An arginine sits on an exposed strand of a plastocyanin-like domain-containing protein from Galerina marginata, its positive charge surrounded by aromatic side chains. That patch was the target for a nanobody, which was mutated one variant at a time. Each variant was built on and compared with the best design so far, the incumbent. All structures and binding effects here were computed, and none was tested experimentally.

Target sequence: MPVRIRIHNASQGDIIQVRFSFRGHRETYSVYPGQTLQRVRVISGTWTTLSFKRRNYNWSSQRFFFTSDGQYINATNYA

Starting nanobody: QVQLQESGGGLVQAGGSLRLSCAASGRTFSINAMGWFRQAPGKEREFVAAIQLIDGITNYADSVKGRFTISRDNAKNTVYLQMNSLKPEDTAVYYCAAAVATRGGGDVDYWGQGTQVTVSS

Numbering runs sequentially along each chain, without an antibody scheme. In the starting model, the nanobody's CDR3 loop gathered around that arginine, target R63, while CDR1 lay against target W47, Q62 and R63. CDR2 followed the strand toward target F65 and reached across to Y78, and framework residues F37 and F47 both leaned on target F65.

The first variant was T58N+D107H. In CDR2, T58 only grazed target Q71, whereas D107 in CDR3 hydrogen-bonded to target T49 and formed a salt bridge with R63. Predicted binding was much weaker, and the nanobody had no reliable placement. Losing the acid beside the arginine was a plausible cause, though the two mutations were not separated.

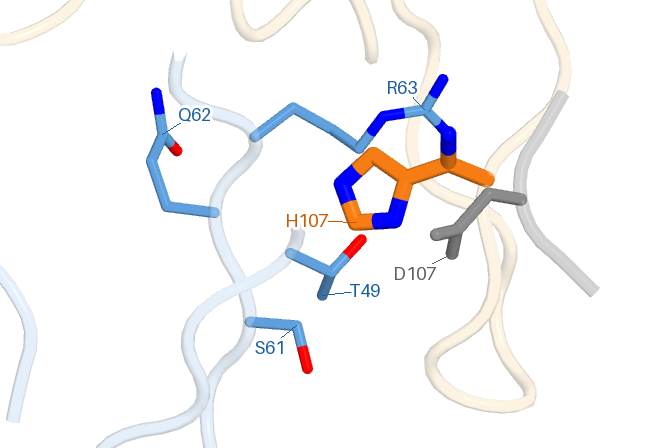
D107H, with the old side chain in gray, the new one in orange, and target T49, S61, Q62 and R63 in blue. Each close-up shows one of several predicted models, with close polar atoms joined by dashes; the text follows the consensus of the predictions, so the two can differ.

I57N put a small amide in place of a CDR2 isoleucine that rested against target I73. It was predicted to be neutral, and the starting design stayed. The asparagine merely brushed target Y72 and Y78. Elsewhere, binder D109 gained contact with target W47, and binder A101 lost target S61. The I73 contact was apparently dispensable.

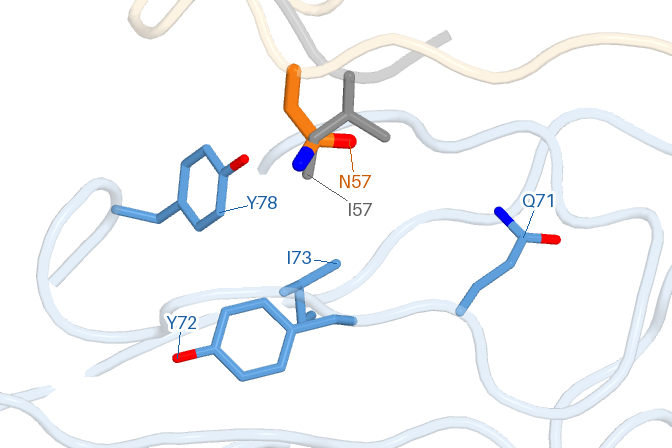
I57N beside target Q71, Y72, I73 and Y78.

N59L changed a CDR2 asparagine that lay against target F65 and hydrogen-bonded to its backbone, as well as to T67 and Q71. Computed binding went down sharply, leaving no trustworthy pose. Leucine is similar in size, but its side chain cannot form hydrogen bonds, which probably explained the loss.

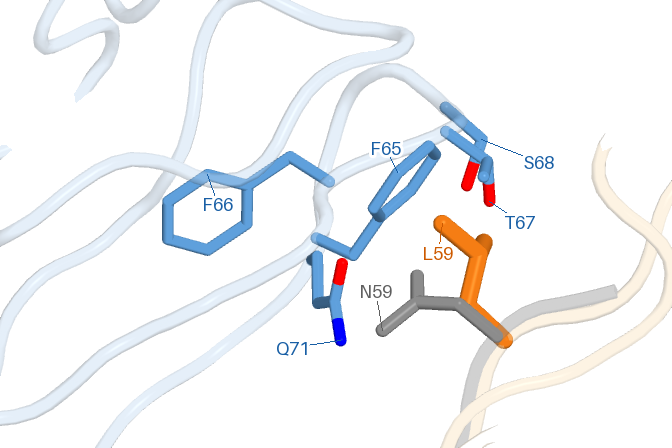
N59L laid onto the incumbent's pose, with target F65, F66, T67, S68 and Q71.

Also in CDR2, Q52Y replaced a glutamine that hydrogen-bonded to the backbone of target R63 and touched F64. This variant badly underperformed in silico, and its position on the target was uncertain. A rigid aromatic ring may have been too large to fit against the strand.

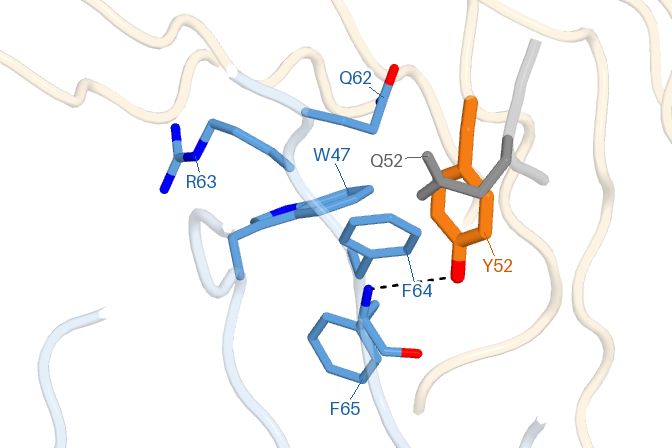
Q52Y with target W47, Q62, R63, F64 and F65.

D107V altered only the aspartate that linked target T49 and R63. It was expected to reduce affinity greatly, and no convincing complex emerged. Valine offers neither a charge nor a side-chain hydrogen bond, suggesting that at least one of these mattered here.

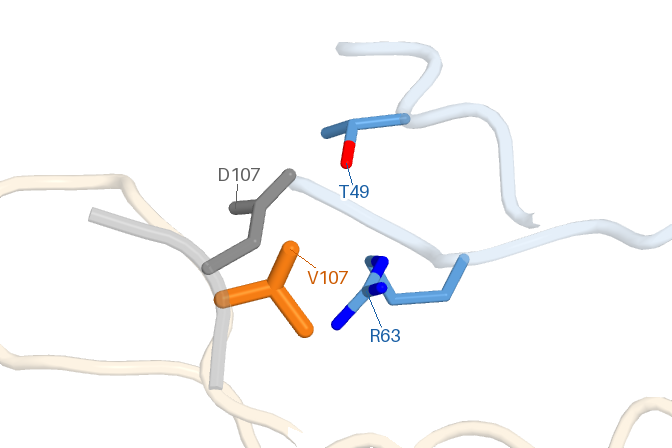
D107V laid onto the incumbent's pose, with target T49 and R63.

D109V made the same exchange at the other CDR3 aspartate paired with target R63. The mutation was predicted to be strongly deleterious, with no dependable binding mode. D107 alone seemed unable to make up for the missing salt bridge.

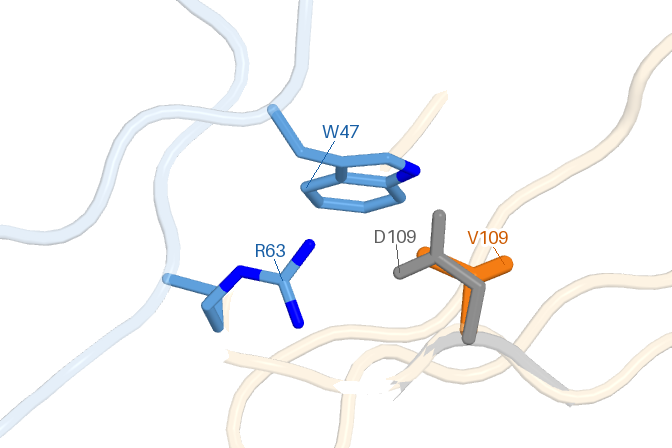
D109V overlaid on the incumbent's pose, near target W47 and R63.

I54T+A101M involved two loops. I54 in CDR2 sat against target Y78, and A101 in CDR3 against target S61 and R63. Computed binding went far down, and the pose became unreliable. Threonine may have covered the tyrosine poorly, or methionine may have crowded the strand, but the pair left the cause open.

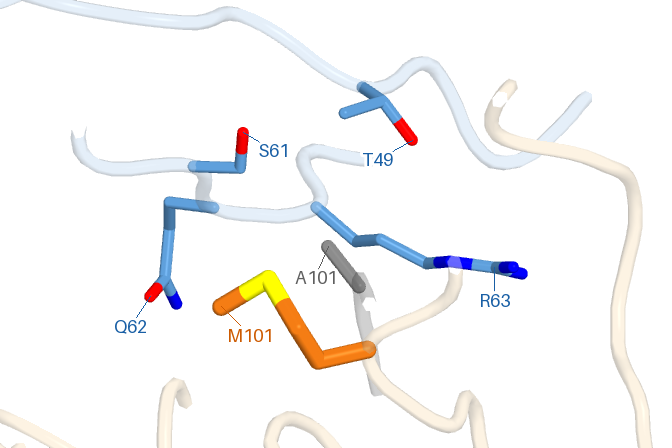
A101M with target T49, S61, Q62 and R63.

D109L put a leucine where the aspartate formed its salt bridge with target R63. Predicted binding was far weaker, without a settled pose. As with valine, hydrophobic surface appeared to be no substitute for the charge.

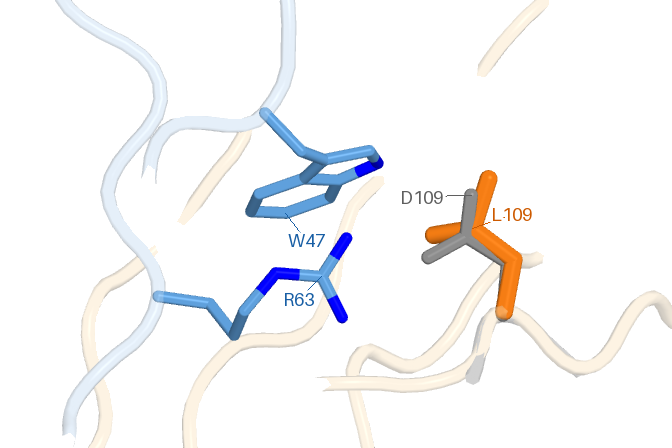
D109L overlaid on the incumbent's pose, near target W47 and R63.

V108D placed an acid between the two CDR3 aspartates, at a residue whose backbone hydrogen-bonded to target R63. It outperformed the starting design in silico and became the incumbent. The backbone bond persisted, binder A33 gained contact with target R63, and binder Q52 added a hydrogen bond to target Q62. D108 formed no salt bridge of its own, so the benefit may have come from extra negative charge near the arginine or a subtle adjustment of the loop.

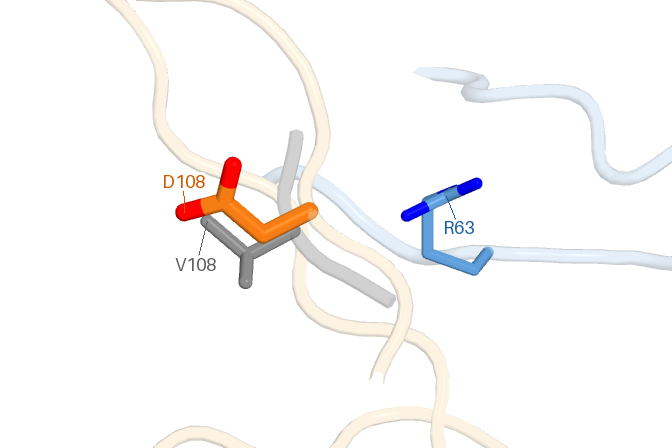
V108D beside target R63.

On that background, I57H+D109R changed the isoleucine touching target I73 and reversed the charge of the aspartate paired with target R63. The combination was expected to reduce affinity severely and yielded no credible pose. Repulsion between the arginines was the likelier cause, since position 57 had tolerated asparagine, although histidine could have contributed.

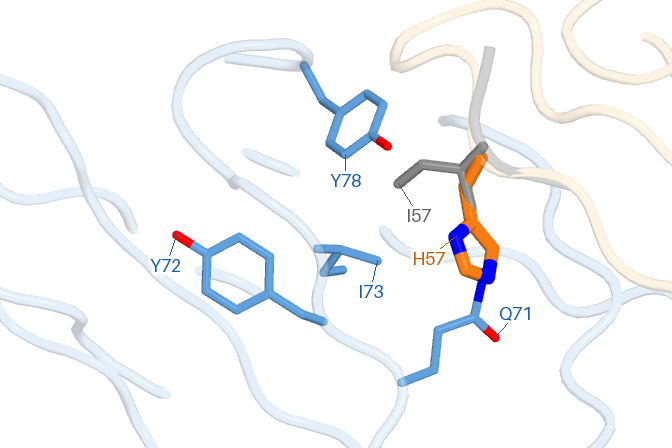
I57H laid onto the incumbent's pose, with target Q71, Y72, I73 and Y78.

D107S shortened an aspartate that, in this incumbent, hydrogen-bonded to target T49 and lay against R63 without the earlier salt bridge. Computed binding went down steeply, and the complex could not be modeled with confidence. Serine is polar, but it probably lacked the necessary reach or charge.

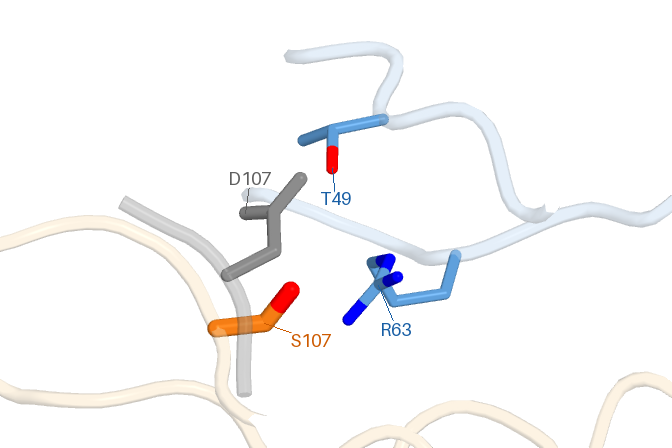
D107S laid onto the incumbent's pose, with target T49 and R63.

A101W swapped the methyl group tucked against target S61 and R63 for the largest side chain available. It was predicted to be highly deleterious, and no clear placement was found. Crowding was the simplest explanation, and it would also fit the earlier variant with methionine here.

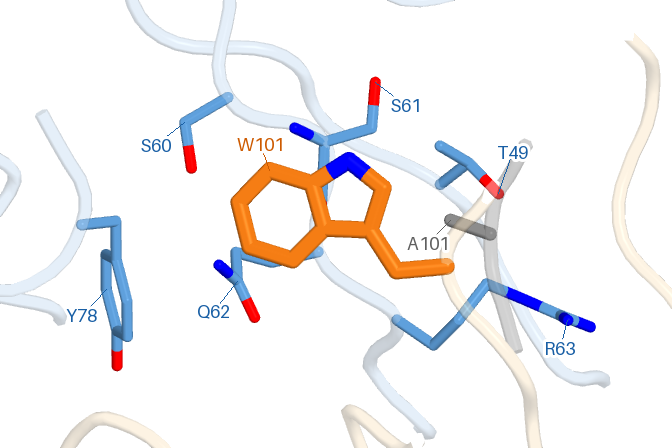
A101W overlaid on the incumbent's pose, among target T49, S60, S61, Q62, R63 and Y78.

With D109H, the salt bridge partner of target R63 became a polar, mostly uncharged ring. The variant underperformed by a wide margin in silico and lacked a reliable pose. Together with the valine and leucine results, this pointed to a need for negative charge at 109.

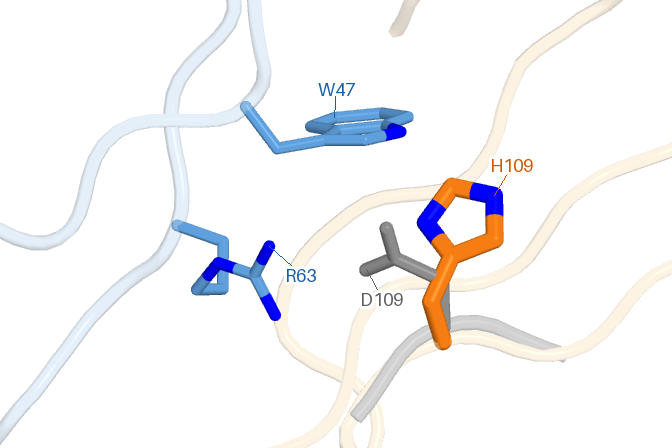
D109H overlaid on the incumbent's pose, near target W47 and R63.

A33N+D107N enlarged a CDR1 alanine touching target W47 and R63, and neutralized the aspartate that met target T49 and R63. Predicted binding was much weaker, and the docking was uncertain. Asparagine preserves aspartate's shape, so charge might have been the issue at 107, but crowding at 33 could equally have been responsible.

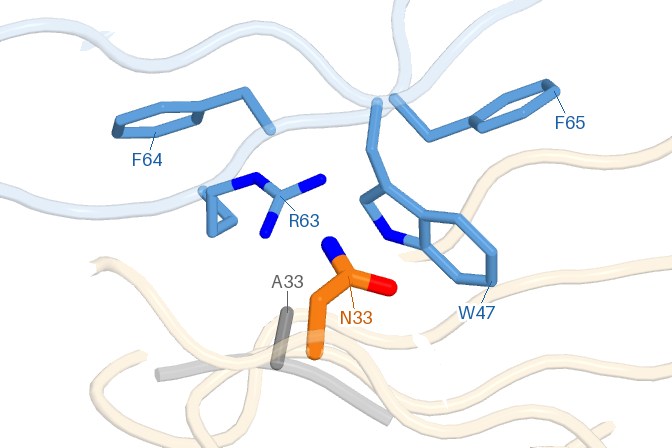
A33N with target W47, R63, F64 and F65.

I57L moved the branch point of the CDR2 side chain resting on target I73. This mutation was expected to enhance affinity, and it joined V108D in the incumbent. The leucine now contacted target F64. New hydrogen bonds linked binder N32 to the backbone of target R63, and the backbone of binder Y60 to target T67. Meanwhile, binder A33, A50 and Q52 lost their respective contacts with target R63, W47 and Q62. The gain may have reflected this broader resettling as much as the leucine itself.

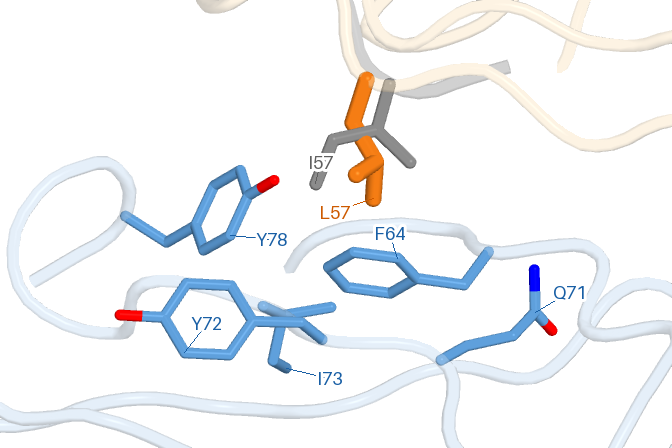
I57L among target F64, Q71, Y72, I73 and Y78.

N32E lengthened and charged a CDR1 residue that lay against target Q62 and R63 and hydrogen-bonded to the latter's backbone. Computed binding went down substantially. Glutamate kept the hydrogen bond and the Q62 contact but no longer nestled against R63. Binder F37 also lost target W47, and binder A101 lost target S61. The longer side chain may have disturbed the fit, despite carrying a charge that suits arginine.

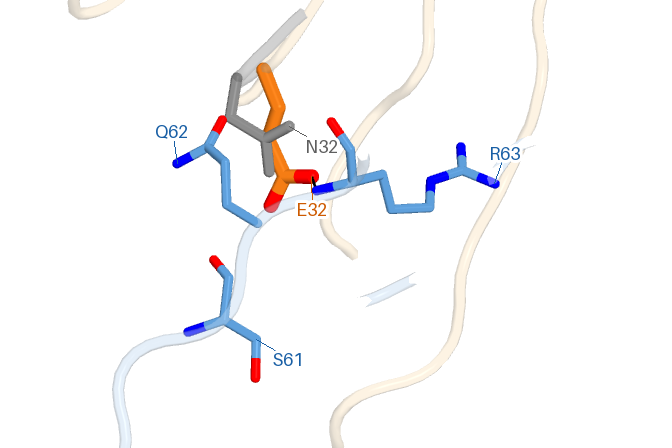
N32E with target S61, Q62 and R63.

Q52L exchanged the glutamine that touched target F64 and bonded to the R63 backbone for a nonpolar residue of similar size. It was predicted to be beneficial and was carried forward. Leucine gave up the hydrogen bond but fitted against target Q62, F64 and Y78. Binder L57 lost its contact with target F64, while binder N32 gained hydrogen bonds to target S61 and Q62. This aromatic-lined spot seemed to suit a medium hydrophobic side chain, where tyrosine had probably been too bulky.

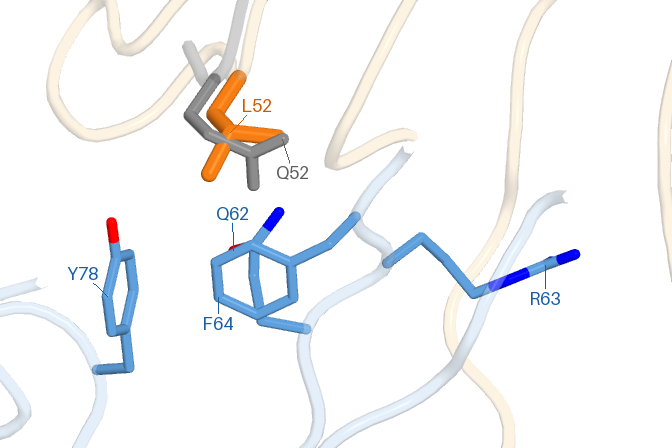
Q52L among target Q62, R63, F64 and Y78.

F29S+N32T changed two CDR1 residues. F29 had no consistent contact with the target, while N32 lay along target Q62 and R63 and hydrogen-bonded to both, as well as to S61. Predicted binding was stronger, and both mutations were kept. S29 likewise made no lasting contact. T32 still touched target Q62 and retained the backbone-mediated bonds with Q62 and R63, but lost the remaining hydrogen bonds and the packing against R63. The contacts did not explain the gain, and neither mutation could be credited alone.

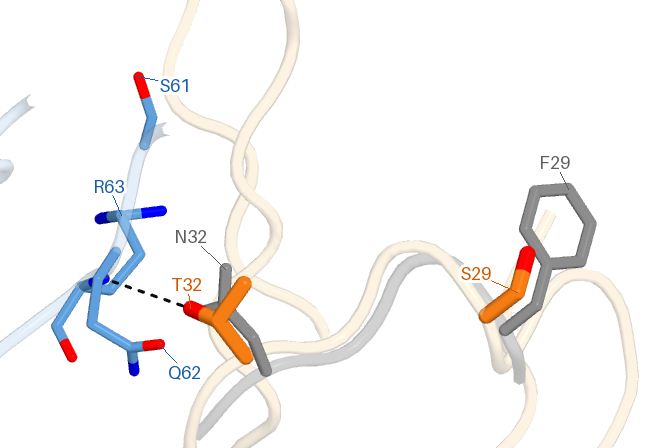
N32T and F29S, with target S61, Q62 and R63.

The best design overall was F29S+N32T+Q52L+I57L+V108D. Its predicted binding was far stronger than the starting nanobody's, and its interface was modeled with confidence.

Final nanobody: QVQLQESGGGLVQAGGSLRLSCAASGRTSSITAMGWFRQAPGKEREFVAAILLIDGLTNYADSVKGRFTISRDNAKNTVYLQMNSLKPEDTAVYYCAAAVATRGGGDDDYWGQGTQVTVSS

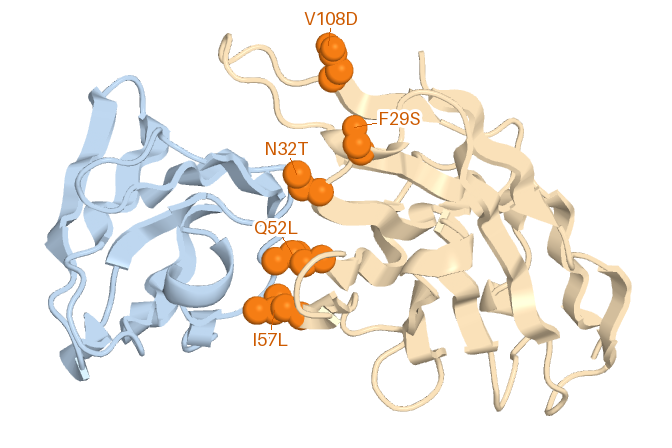
The whole final complex, with the target in pale blue, the binder in pale orange, and side chains that differ from the start as orange spheres.

For this target, the predictions favored an acidic CDR3 wrapped around target R63. Binder D109 supplied the salt bridge, D107 lay against the arginine while bonding to target T49, and binder V100 and D108 held it through their backbones. Small alanines at binder positions 33, 99 and 101 sat close around it, with a compact polar residue at 32 along the strand.

Beyond the arginine, the models favored hydrophobic cover for the target's aromatic rings. Binder L52 met target F64 and Y78, binder I54 also met Y78, and framework F37 and F47 covered target F65. Leucine did best at binder position 57, ending up against target I73. Polar anchors completed the site, with binder N59 bonding to target F65, T67 and Q71, and the unvaried binder D55 to target N77 and Y78. On the binder, the predictions argued against replacing D107 or D109, removing the hydrogen bonds of N59, putting glutamate at 32, or forcing a large ring into 52 or 101.